# Nanobody substitutions against an SHSP domain-containing protein

The target is an SHSP domain-containing protein from the TACK group.

Target sequence: MVDQIKLSMDIPGVEKKNLELKVSEKTVIVRASAVIGKRNVHYYRRIDLPVEIDPDSVKARLTAGVLEITARIKPRGFREVTVE

Starting nanobody, numbered sequentially rather than by an antibody scheme: QVQLVESGGGLVQAGGSLRLSCAASGSIFSESDMGWYRQAPGKQRELVAVIDSGGSTTYADSVEGRSTISSDNAKNTVYLQLSSLKPEDTAVYYCNANFILRGPFYFEINYWGQGTQVTVSS

Folding the sequences together gives this model.
């Protein structure tokens, strides 16, 4: 079992070839475009994650205009602090 | 950071009982659904029981009538009482905390314990 976060967002009309996804430990950047009717629609989102993730674990799925992004949460331990 | 620590597993004879405990660190307890899952060798992980933050409980059919999930909010601890145990209940039991964060974006966060082994001998 691994700790995991899932992010979901709507991006209607976007095809995978027009979707760019970049991630870091703390941030997801989504750039995408679509044609809806006769209009060009551009999506840009910079998403600050509520937890740090392992970027190498990221998986993304686009289904019916919903982008789902899953990632493993980085483990953190307590540290001892010296009192001066 | 969130940690879940299970305890109470062990070897027990068929027909016996065990109480599993899951201690949660931090403040995750009050806003999450807490649950127990299990995984037997070669099988998929399955739900056993969930208690939501409002105290409502849900049980898998395989353990309904033989299990009780409960919480002690003062201790940030969830319990799973198993009774009338059968060899098919043999598995690693995992504690889970599920958070949903609603805001400009939707996040679902799951934390897991390391698991505690329950072995039921015939």
């Amino acid at each position: 079992m691994v700790d995991q976060i899932k992010l979901s967002m709507d991006i209607p009309g976007v095809e995978k070839k027009n979707l760019e996804l970049k991630v870091s430990e703390k941030t997801v950047i989504v750039r995408a475009s679509a044609v809806i009717g006769k209009r060009n629609v551009h999506y840009y989102r910079r998403i600050d994650l509520p937890v740090e993730i392992d970027p190498d674990s990221v998986k993304a799925r686009l289904t019916a205009g919903v982008l789902e992004i899953t990632a493993r949460i980085k483990p953190r331990g307590f540290r001892e602090v010296t009192v001066e | 950071q969130v940690q879940l620590v299970e305890s109470g597993g062990g070897l027990v004879q068929a027909g016996g009982s065990l109480r599993l405990s899951c201690a949660a660190s931090g403040s995750i307890f009050s806003e999450s659904d807490m649950g127990w899952y299990r995984q037997a060798p070669g099988k998929q992980r399955e739900l056993v029981a969930v208690i939501d933050s409002g105290g409502s409980t849900t049980y898998a059919d395989s353990v309904e009538g033989r299990s009780t999930i409960s919480s002690d909010n003062a201790k940030n601890t969830v319990y799973l009482q198993l009774s009338s145990l059968k060899p098919e209940d043999t598995a690693v039991y995992y504690c889970n905390a599920n958070f949903i964060l609603r805001g400009p974006f939707y996040f679902e966060i799951n934390y897991w314990g390391q698991g505690t082994q329950v072995t039921v001998s015939s």

All structures and binding effects described here were computed, and none should be taken as an experimental finding.

## Tyr106Arg/Phe107Thr/Asn110Asp

In the binder's CDR3 loop, Tyr106 and Asn110 made backbone hydrogen bonds with target Ser8 and Gln4, while Phe107 lay against target Ile5, Leu7, Ile47 and Pro50. The variant was predicted to preserve the starting affinity and was not adopted.

Both backbone bonds survived, as main-chain pairing often can when side chains change. The smaller Thr107 reached only Ile5 and Leu7, and binder Glu108 lost its salt bridge to target Lys6. The contacts do not explain why these losses cost nothing overall.

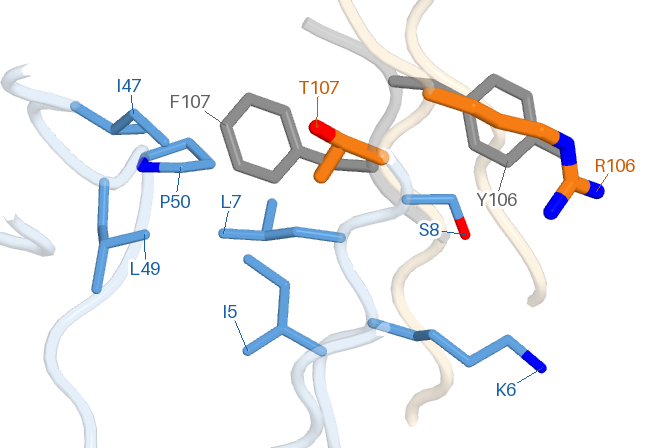
Phe107Thr and Tyr106Arg near target Ile5, Leu7, Ser8 and Ile47, with old side chains in gray, new ones in orange and target residues in blue. Each close-up shows one of several predicted models, with close polar atoms joined by dashes; some don't hold up in repeat predictions, and the text doesn't count them.

## Phe107Val/Ile109Ala/Asn110Thr

Binder Phe107 and Ile109 both touched target Ile5, and Asn110 paired with the backbone of target Gln4. In this variant, predicted binding was far weaker than in the starting design.

No reliable binding arrangement emerged. Shrinking two hydrophobic side chains together may have left the target's nonpolar patch poorly covered, although no single substitution could be blamed.

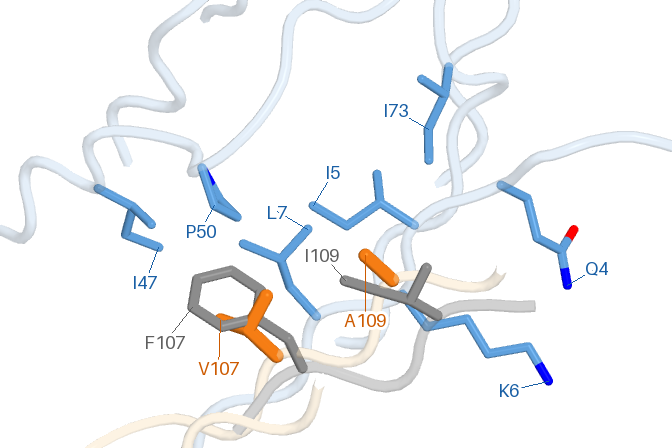
Phe107Val and Ile109Ala near target Ile5, Leu7, Ile47 and Pro50.

## Phe105Leu/Ile109Arg/Tyr111Phe

Binder Phe105 rested against target Leu7, Arg45 and Ile47, Ile109 against Ile5, and Tyr111 against Asp3 and Ile73. Compared with the starting design, these substitutions were predicted to yield a much poorer binder.

The nanobody could not be placed with confidence. Burying the charge of Arg109 beside target Ile5 was a plausible cause, but the smaller side chain at 105 or the missing hydroxyl at 111 could have contributed.

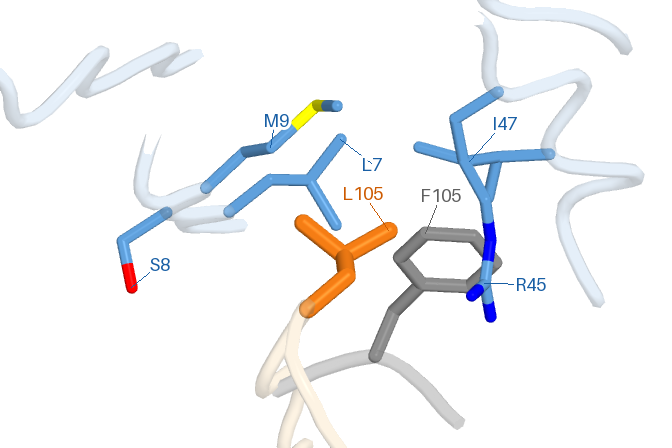
Phe105Leu near target Leu7, Met9, Arg45 and Ile47.

## Tyr106Phe/Ile109Val

Binder Tyr106 was bonded to target Ser8 through its backbone, and Ile109 touched target Ile5. As far as predicted binding went, the pair was detrimental, and the starting design stayed ahead.

Phe106 kept the backbone bond and also leaned against Ser8, while Val109 still touched Ile5. However, the salt bridge from binder Glu108 to target Lys6 disappeared. That loss or the shorter side chain at 109 may have mattered, though the first variant had lost the same bridge without a net penalty.

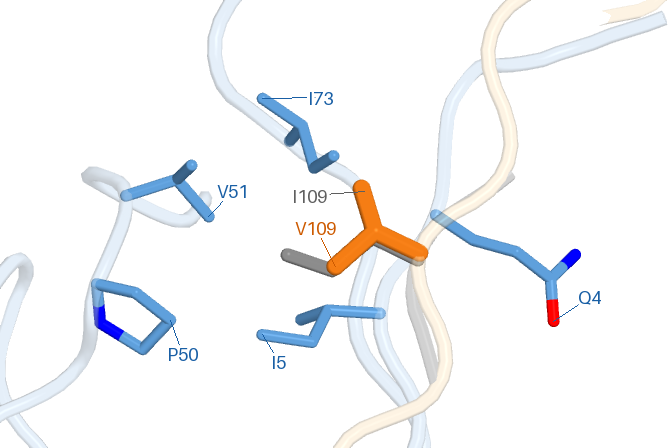
Ile109Val near target Ile5, Pro50, Val51 and Ile73.

## Tyr106Ile

The only steady contact of binder Tyr106 was its backbone hydrogen bond with target Ser8. Relative to the starting design, isoleucine made the predicted interaction stronger, and this variant became the best design so far.

Ile106 made the same bond and added no contact of its own. Its branched side chain may have suited the extended backbone needed to pair with a target strand, but the contacts alone did not account for the gain.

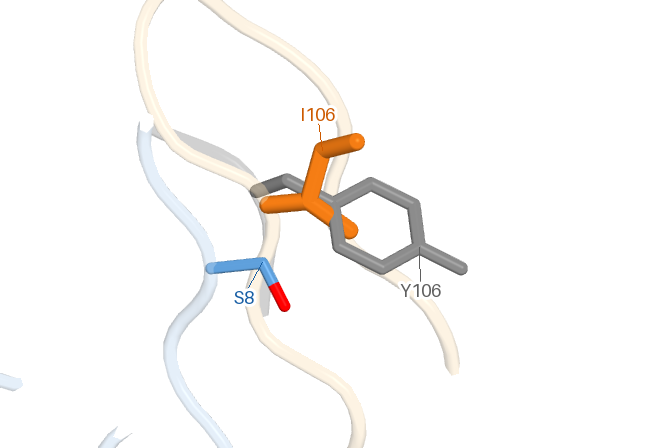
Tyr106Ile beside target Ser8.

## Phe105Pro/Ile109Val

In the Ile106 design, binder Phe105 touched target Leu7, Met9, Arg45 and Ile47, and Ile109 touched Ile5. The variant was modelled as roughly affinity-preserving, so the best design so far stood.

Pro105 retained only Leu7 and Ile47, Val109 stayed against Ile5, and binder Glu108 again lost its salt bridge to target Lys6. Proline is nonpolar and restricts the backbone, so a stiffer loop may have compensated for the reduced contact.

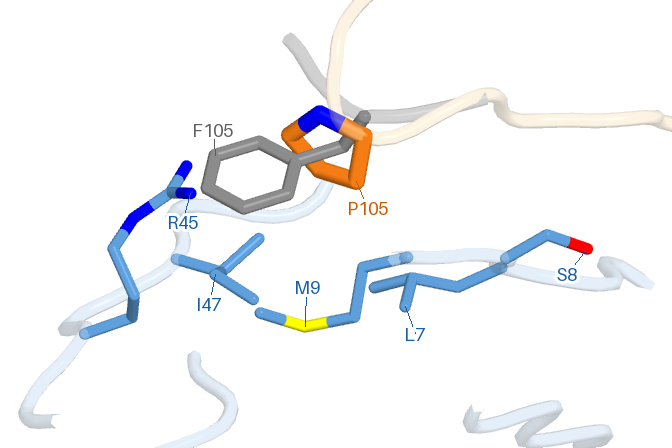
Phe105Pro near target Leu7, Met9, Arg45 and Ile47.

## Phe107Arg/Tyr111Arg

Binder Phe107 covered target Ile5, Leu7, Ile47 and Pro50, while Tyr111 lay against target Asp3 and Ile73. With both replaced, the computed association was far weaker than in the best design so far.

The prediction settled on no dependable complex. A charged group at 107 probably suited its hydrophobic surroundings poorly, although the effect of Arg111 could not be separated out.

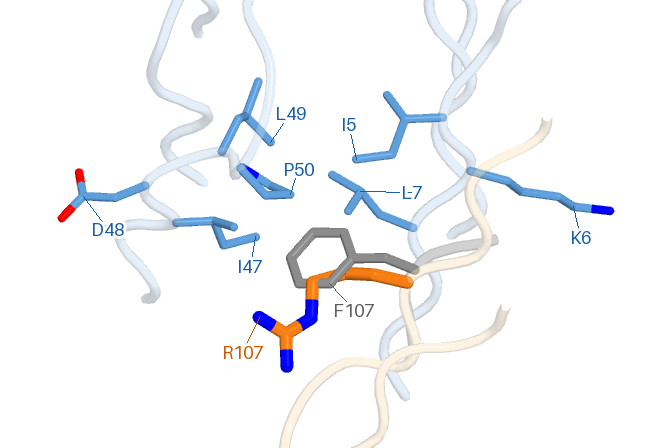
Phe107Arg near target Ile5, Leu7, Ile47 and Pro50.

## Ile109Gln

Binder Ile109 made a nonpolar contact with target Ile5. Against the best design so far, glutamine was predicted to leave the nanobody a much poorer binder.

This substitution alone was enough to leave the binding arrangement uncertain. An amide needs hydrogen-bond partners, which an isoleucine side chain cannot offer. Position 109 therefore appeared to need a hydrophobic residue, consistent with the complex having held together with valine.

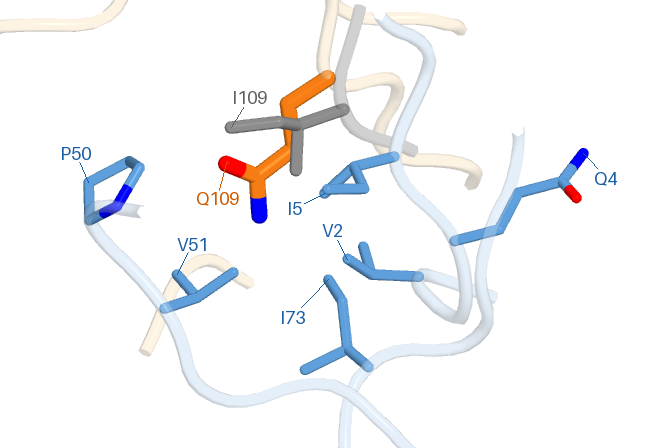
Ile109Gln near target Ile5, Pro50, Val51 and Ile73.

## Pro104Arg/Phe105Pro

Binder Pro104 had no steady target contact, whereas Phe105 touched target Leu7, Met9, Arg45 and Ile47. For predicted binding, the pair was beneficial, and it joined Ile106 in the best design so far.

Arg104 formed a hydrogen bond involving the backbone with target Arg45, and Pro105 sat against Leu7 and Ile47. Moving the proline along by one position may have shaped the loop to allow the new bond. Neither substitution was tested alone, so the credit belonged to the pair.

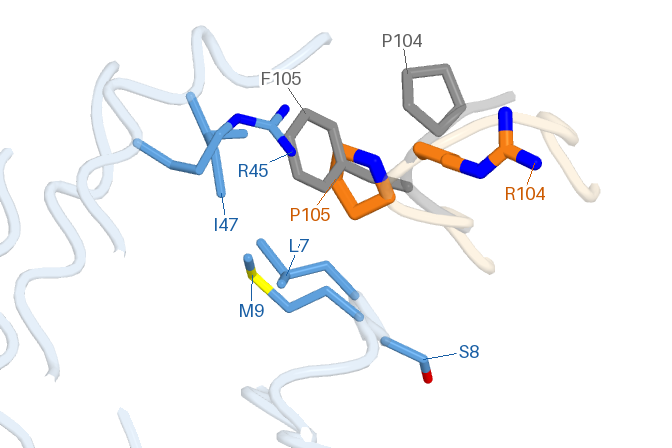
Phe105Pro and Pro104Arg near target Leu7, Arg45 and Ile47.

## Ile106Val/Ile109Tyr

Binder Ile106 paired with the backbone of target Ser8, and Ile109 touched target Ile5. Relative to the best design so far, these substitutions made the modelled interaction far weaker.

No trustworthy placement was found. Valine was a modest change at a position that had accepted varied side chains, so the likelier cause was Tyr109, whose bulky ring and hydroxyl may not have fitted beside Ile5.

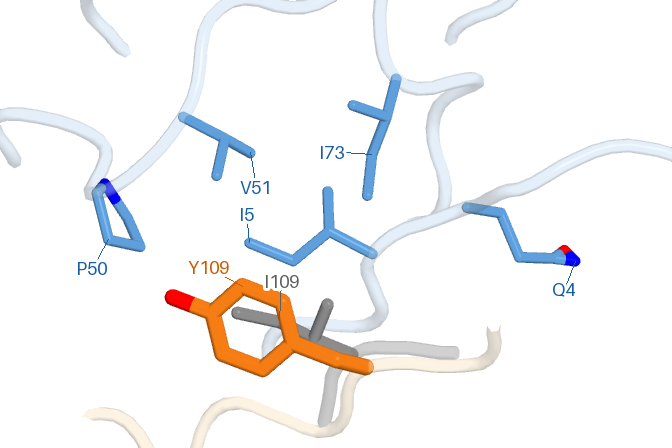
Ile109Tyr near target Ile5, Pro50, Val51 and Ile73.

## Pro105Ser/Ile106His/Glu108Ser

Binder Pro105 touched target Leu7 and Ile47, while Ile106 and Glu108 made backbone bonds with target Ser8 and Lys6. The variant was predicted to lower affinity sharply from that of the best design so far.

Its position on the target was unresolved. Losing proline's rigidity and nonpolar surface while changing two strand-pairing residues may have loosened the whole segment.

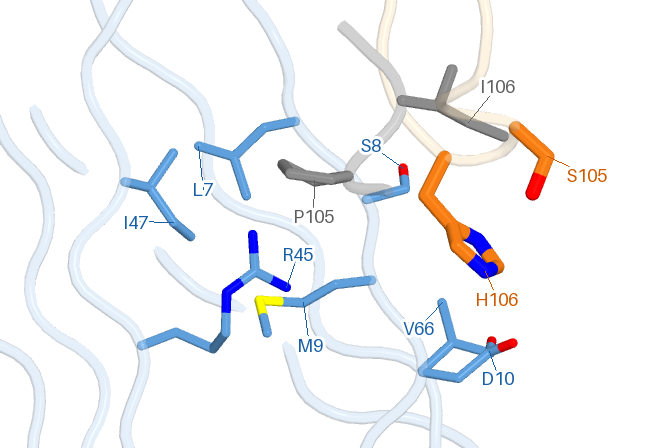
Pro105Ser and Ile106His, overlaid on the earlier design's pose, near target Leu7, Ser8, Arg45 and Ile47.

## Pro105Ser/Tyr111Arg

Binder Pro105 lay against target Leu7 and Ile47, and Tyr111 against target Asp3 and Ile73. In this variant, binding was expected to be far weaker than in the best design so far.

Ser105 hydrogen-bonded to target Arg45, and Arg111 kept the tyrosine's contacts while adding a salt bridge to Asp3. However, the nonpolar contacts at 105 vanished, along with the bond from binder Arg104 to target Arg45. The new polar interactions, which had to compete with water, apparently did not repay those losses.

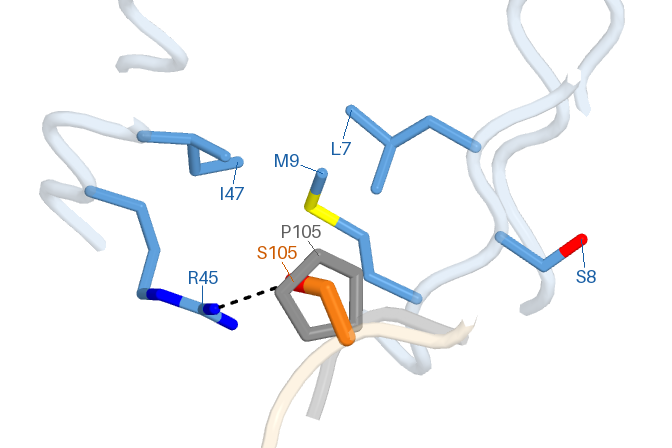
Pro105Ser near target Leu7, Arg45 and Ile47.

## Asn110Asp

Binder Asn110 shared a backbone hydrogen bond with target Gln4. Against the best design so far, aspartate was predicted to leave binding essentially unchanged, and it was not carried forward.

Asp110 kept the bond. The two side chains are nearly the same size, and the added charge probably mattered little because the contact ran through the main chain.

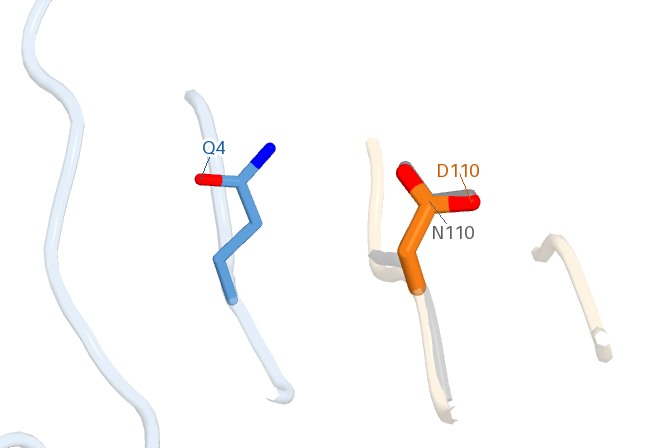
Asn110Asp beside target Gln4.

## Leu101Phe

Leu101, earlier in the binder's CDR3, touched target Pro50. In terms of predicted binding, phenylalanine was about neutral, so leucine stayed.

Phe101 also met Pro50, and binder framework residue Trp112 gained a contact with target Val2. Either hydrophobic side chain seemed sufficient to cover the proline.

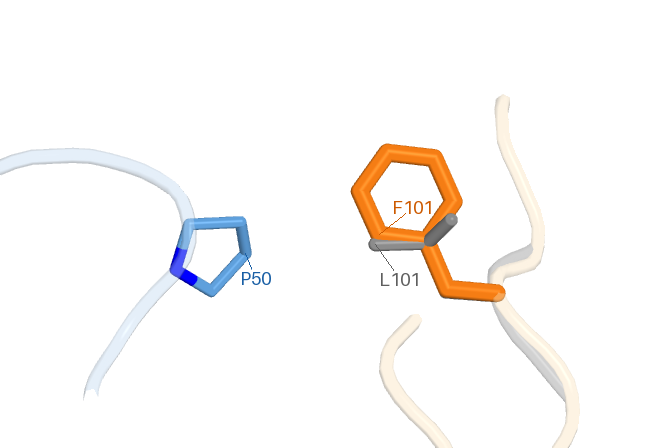
Leu101Phe beside target Pro50.

## Ile106Leu/Glu108Trp

Binder Ile106 and Glu108 paired with the backbones of target Ser8 and Lys6. Relative to the best design so far, the substitutions made the computed interaction much weaker.

Trp108 kept its backbone bond and lay against Lys6, but Leu106 lost its bond and only grazed target Lys6, Leu7 and Ser8. The strand pairing seemed to have frayed, whether through leucine's different shape, tryptophan's bulk or both. Removing the negative charge near Lys6 may also have hurt.

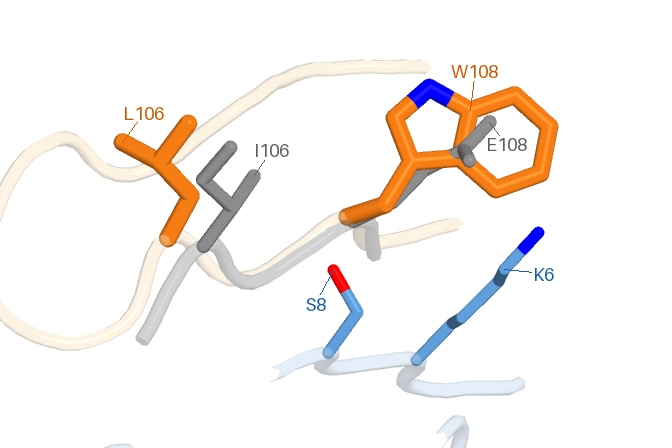
Glu108Trp and Ile106Leu beside target Lys6 and Ser8.

## Asn110Tyr

Binder Asn110 met target Gln4 through a backbone hydrogen bond. The tyrosine variant was modelled as affinity-lowering compared with the best design so far.

Tyr110 preserved the bond and added side-chain contact with Gln4, so the contacts did not explain the decline. Since aspartate had been tolerated, this position may prefer a small polar residue to a large ring.

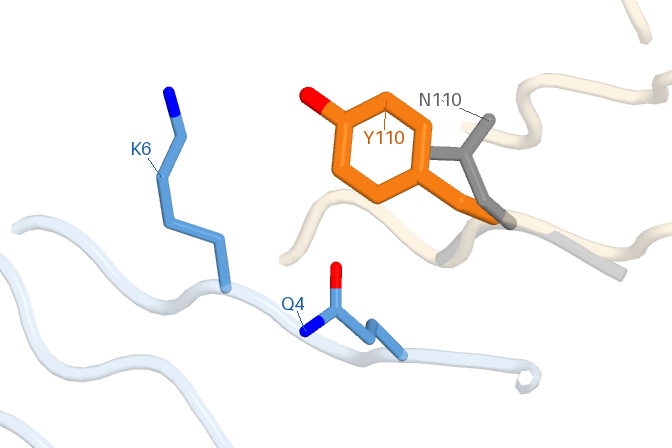
Asn110Tyr beside target Gln4 and Lys6.

## Phe29Val/Asp52Thr/Phe99Leu

Binder Phe29 in CDR1, Asp52 in CDR2 and Phe99 in CDR3 all lacked steady contact with the target. With the three replaced, predicted binding was stronger than in the best design so far, and all were carried forward.

The new residues made no steady target contact either. Any benefit was presumably indirect, perhaps through the way the nanobody supported CDR3, and could not be assigned to one substitution.

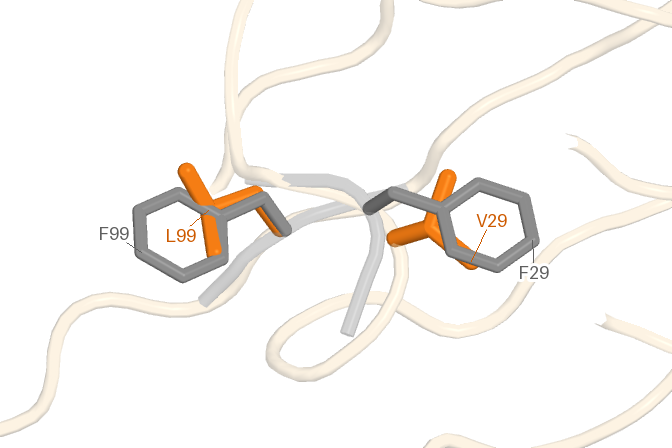
Phe29Val and Phe99Leu, with no target residue close enough to be drawn.

## Ile106Lys

Binder Ile106 still made its backbone bond with target Ser8. Against the updated best design so far, lysine was predicted to give an about equally good binder, and isoleucine was retained.

Lys106 made the same bond. Tolerance of a long, charged side chain suggested that it pointed toward solvent, and that neither branching nor hydrophobicity was required here.

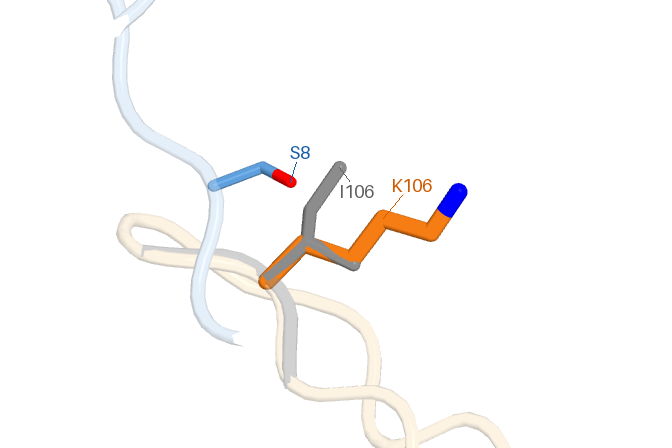
Ile106Lys beside target Ser8.

## Pro105Leu/Tyr111His

Binder Pro105 touched target Leu7 and Ile47, while Tyr111 now touched only target Asp3. As far as predicted binding went, the pair was strongly detrimental compared with the best design so far.

Leu105 kept the proline's contacts, His111 stayed against Asp3 and hydrogen-bonded to it, and binder Gln1 gained contact with target Arg76. Yet binder Arg104 lost its bond to target Arg45, as it had in the Pro105Ser/Tyr111Arg variant. Proline may have been holding the loop in place for that bond, although both variants also removed Tyr111.

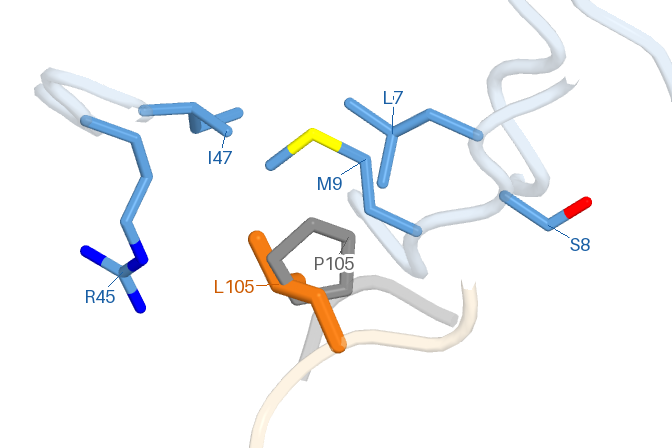
Pro105Leu near target Leu7, Arg45 and Ile47.

## The resulting design

The best design overall carried Phe29Val/Asp52Thr/Phe99Leu/Pro104Arg/Phe105Pro/Tyr106Ile. It was predicted to bind far better than the starting nanobody, with a confidently modelled interface.

Final sequence: QVQLVESGGGLVQAGGSLRLSCAASGSIVSESDMGWYRQAPGKQRELVAVITSGGSTTYADSVEGRSTISSDNAKNTVYLQLSSLKPEDTAVYYCNANLILRGRPIFEINYWGQGTQVTVSS

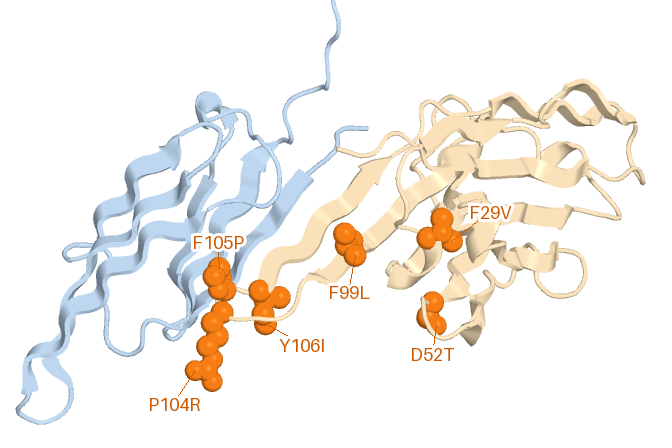
The whole final complex, with the target in pale blue, the binder in pale orange and the side chains that differ from the start as orange spheres.

## What this target wants from a binder

The predictions favored a CDR3 running alongside the target's first strand, with binder positions 106, 108 and 110 paired through the backbone to target Ser8, Lys6 and Gln4. Isoleucine or lysine served at 106, and asparagine or aspartate at 110. Glutamate at 108 could add a salt bridge to Lys6.

Between these positions, the models favored nonpolar side chains facing target Ile5, Leu7, Ile47 and Pro50. Binder position 109 was especially sensitive and appeared to need a compact, branched hydrophobic residue, preferably isoleucine. Phe107 covered the patch broadly, although threonine was tolerated in one combination. Pro105 worked together with Arg104, which bonded to target Arg45, and either leucine or phenylalanine served at 101. Binder Tyr111 met target Asp3, while the binder's framework residues Arg45, Tyr94 and Trp112 surrounded target Met1.

The predictions argued against glutamine at 109 and tyrosine at 110. Less directly, they disfavored tiny, bulky or charged residues at 109, arginine at 107, tryptophan at 108, and replacing Pro105 or Tyr111, all of which were tested only in combinations. Overall, they favored intact strand pairing and hydrophobic fit over simply adding contacts, while leaving room for gains away from the interface.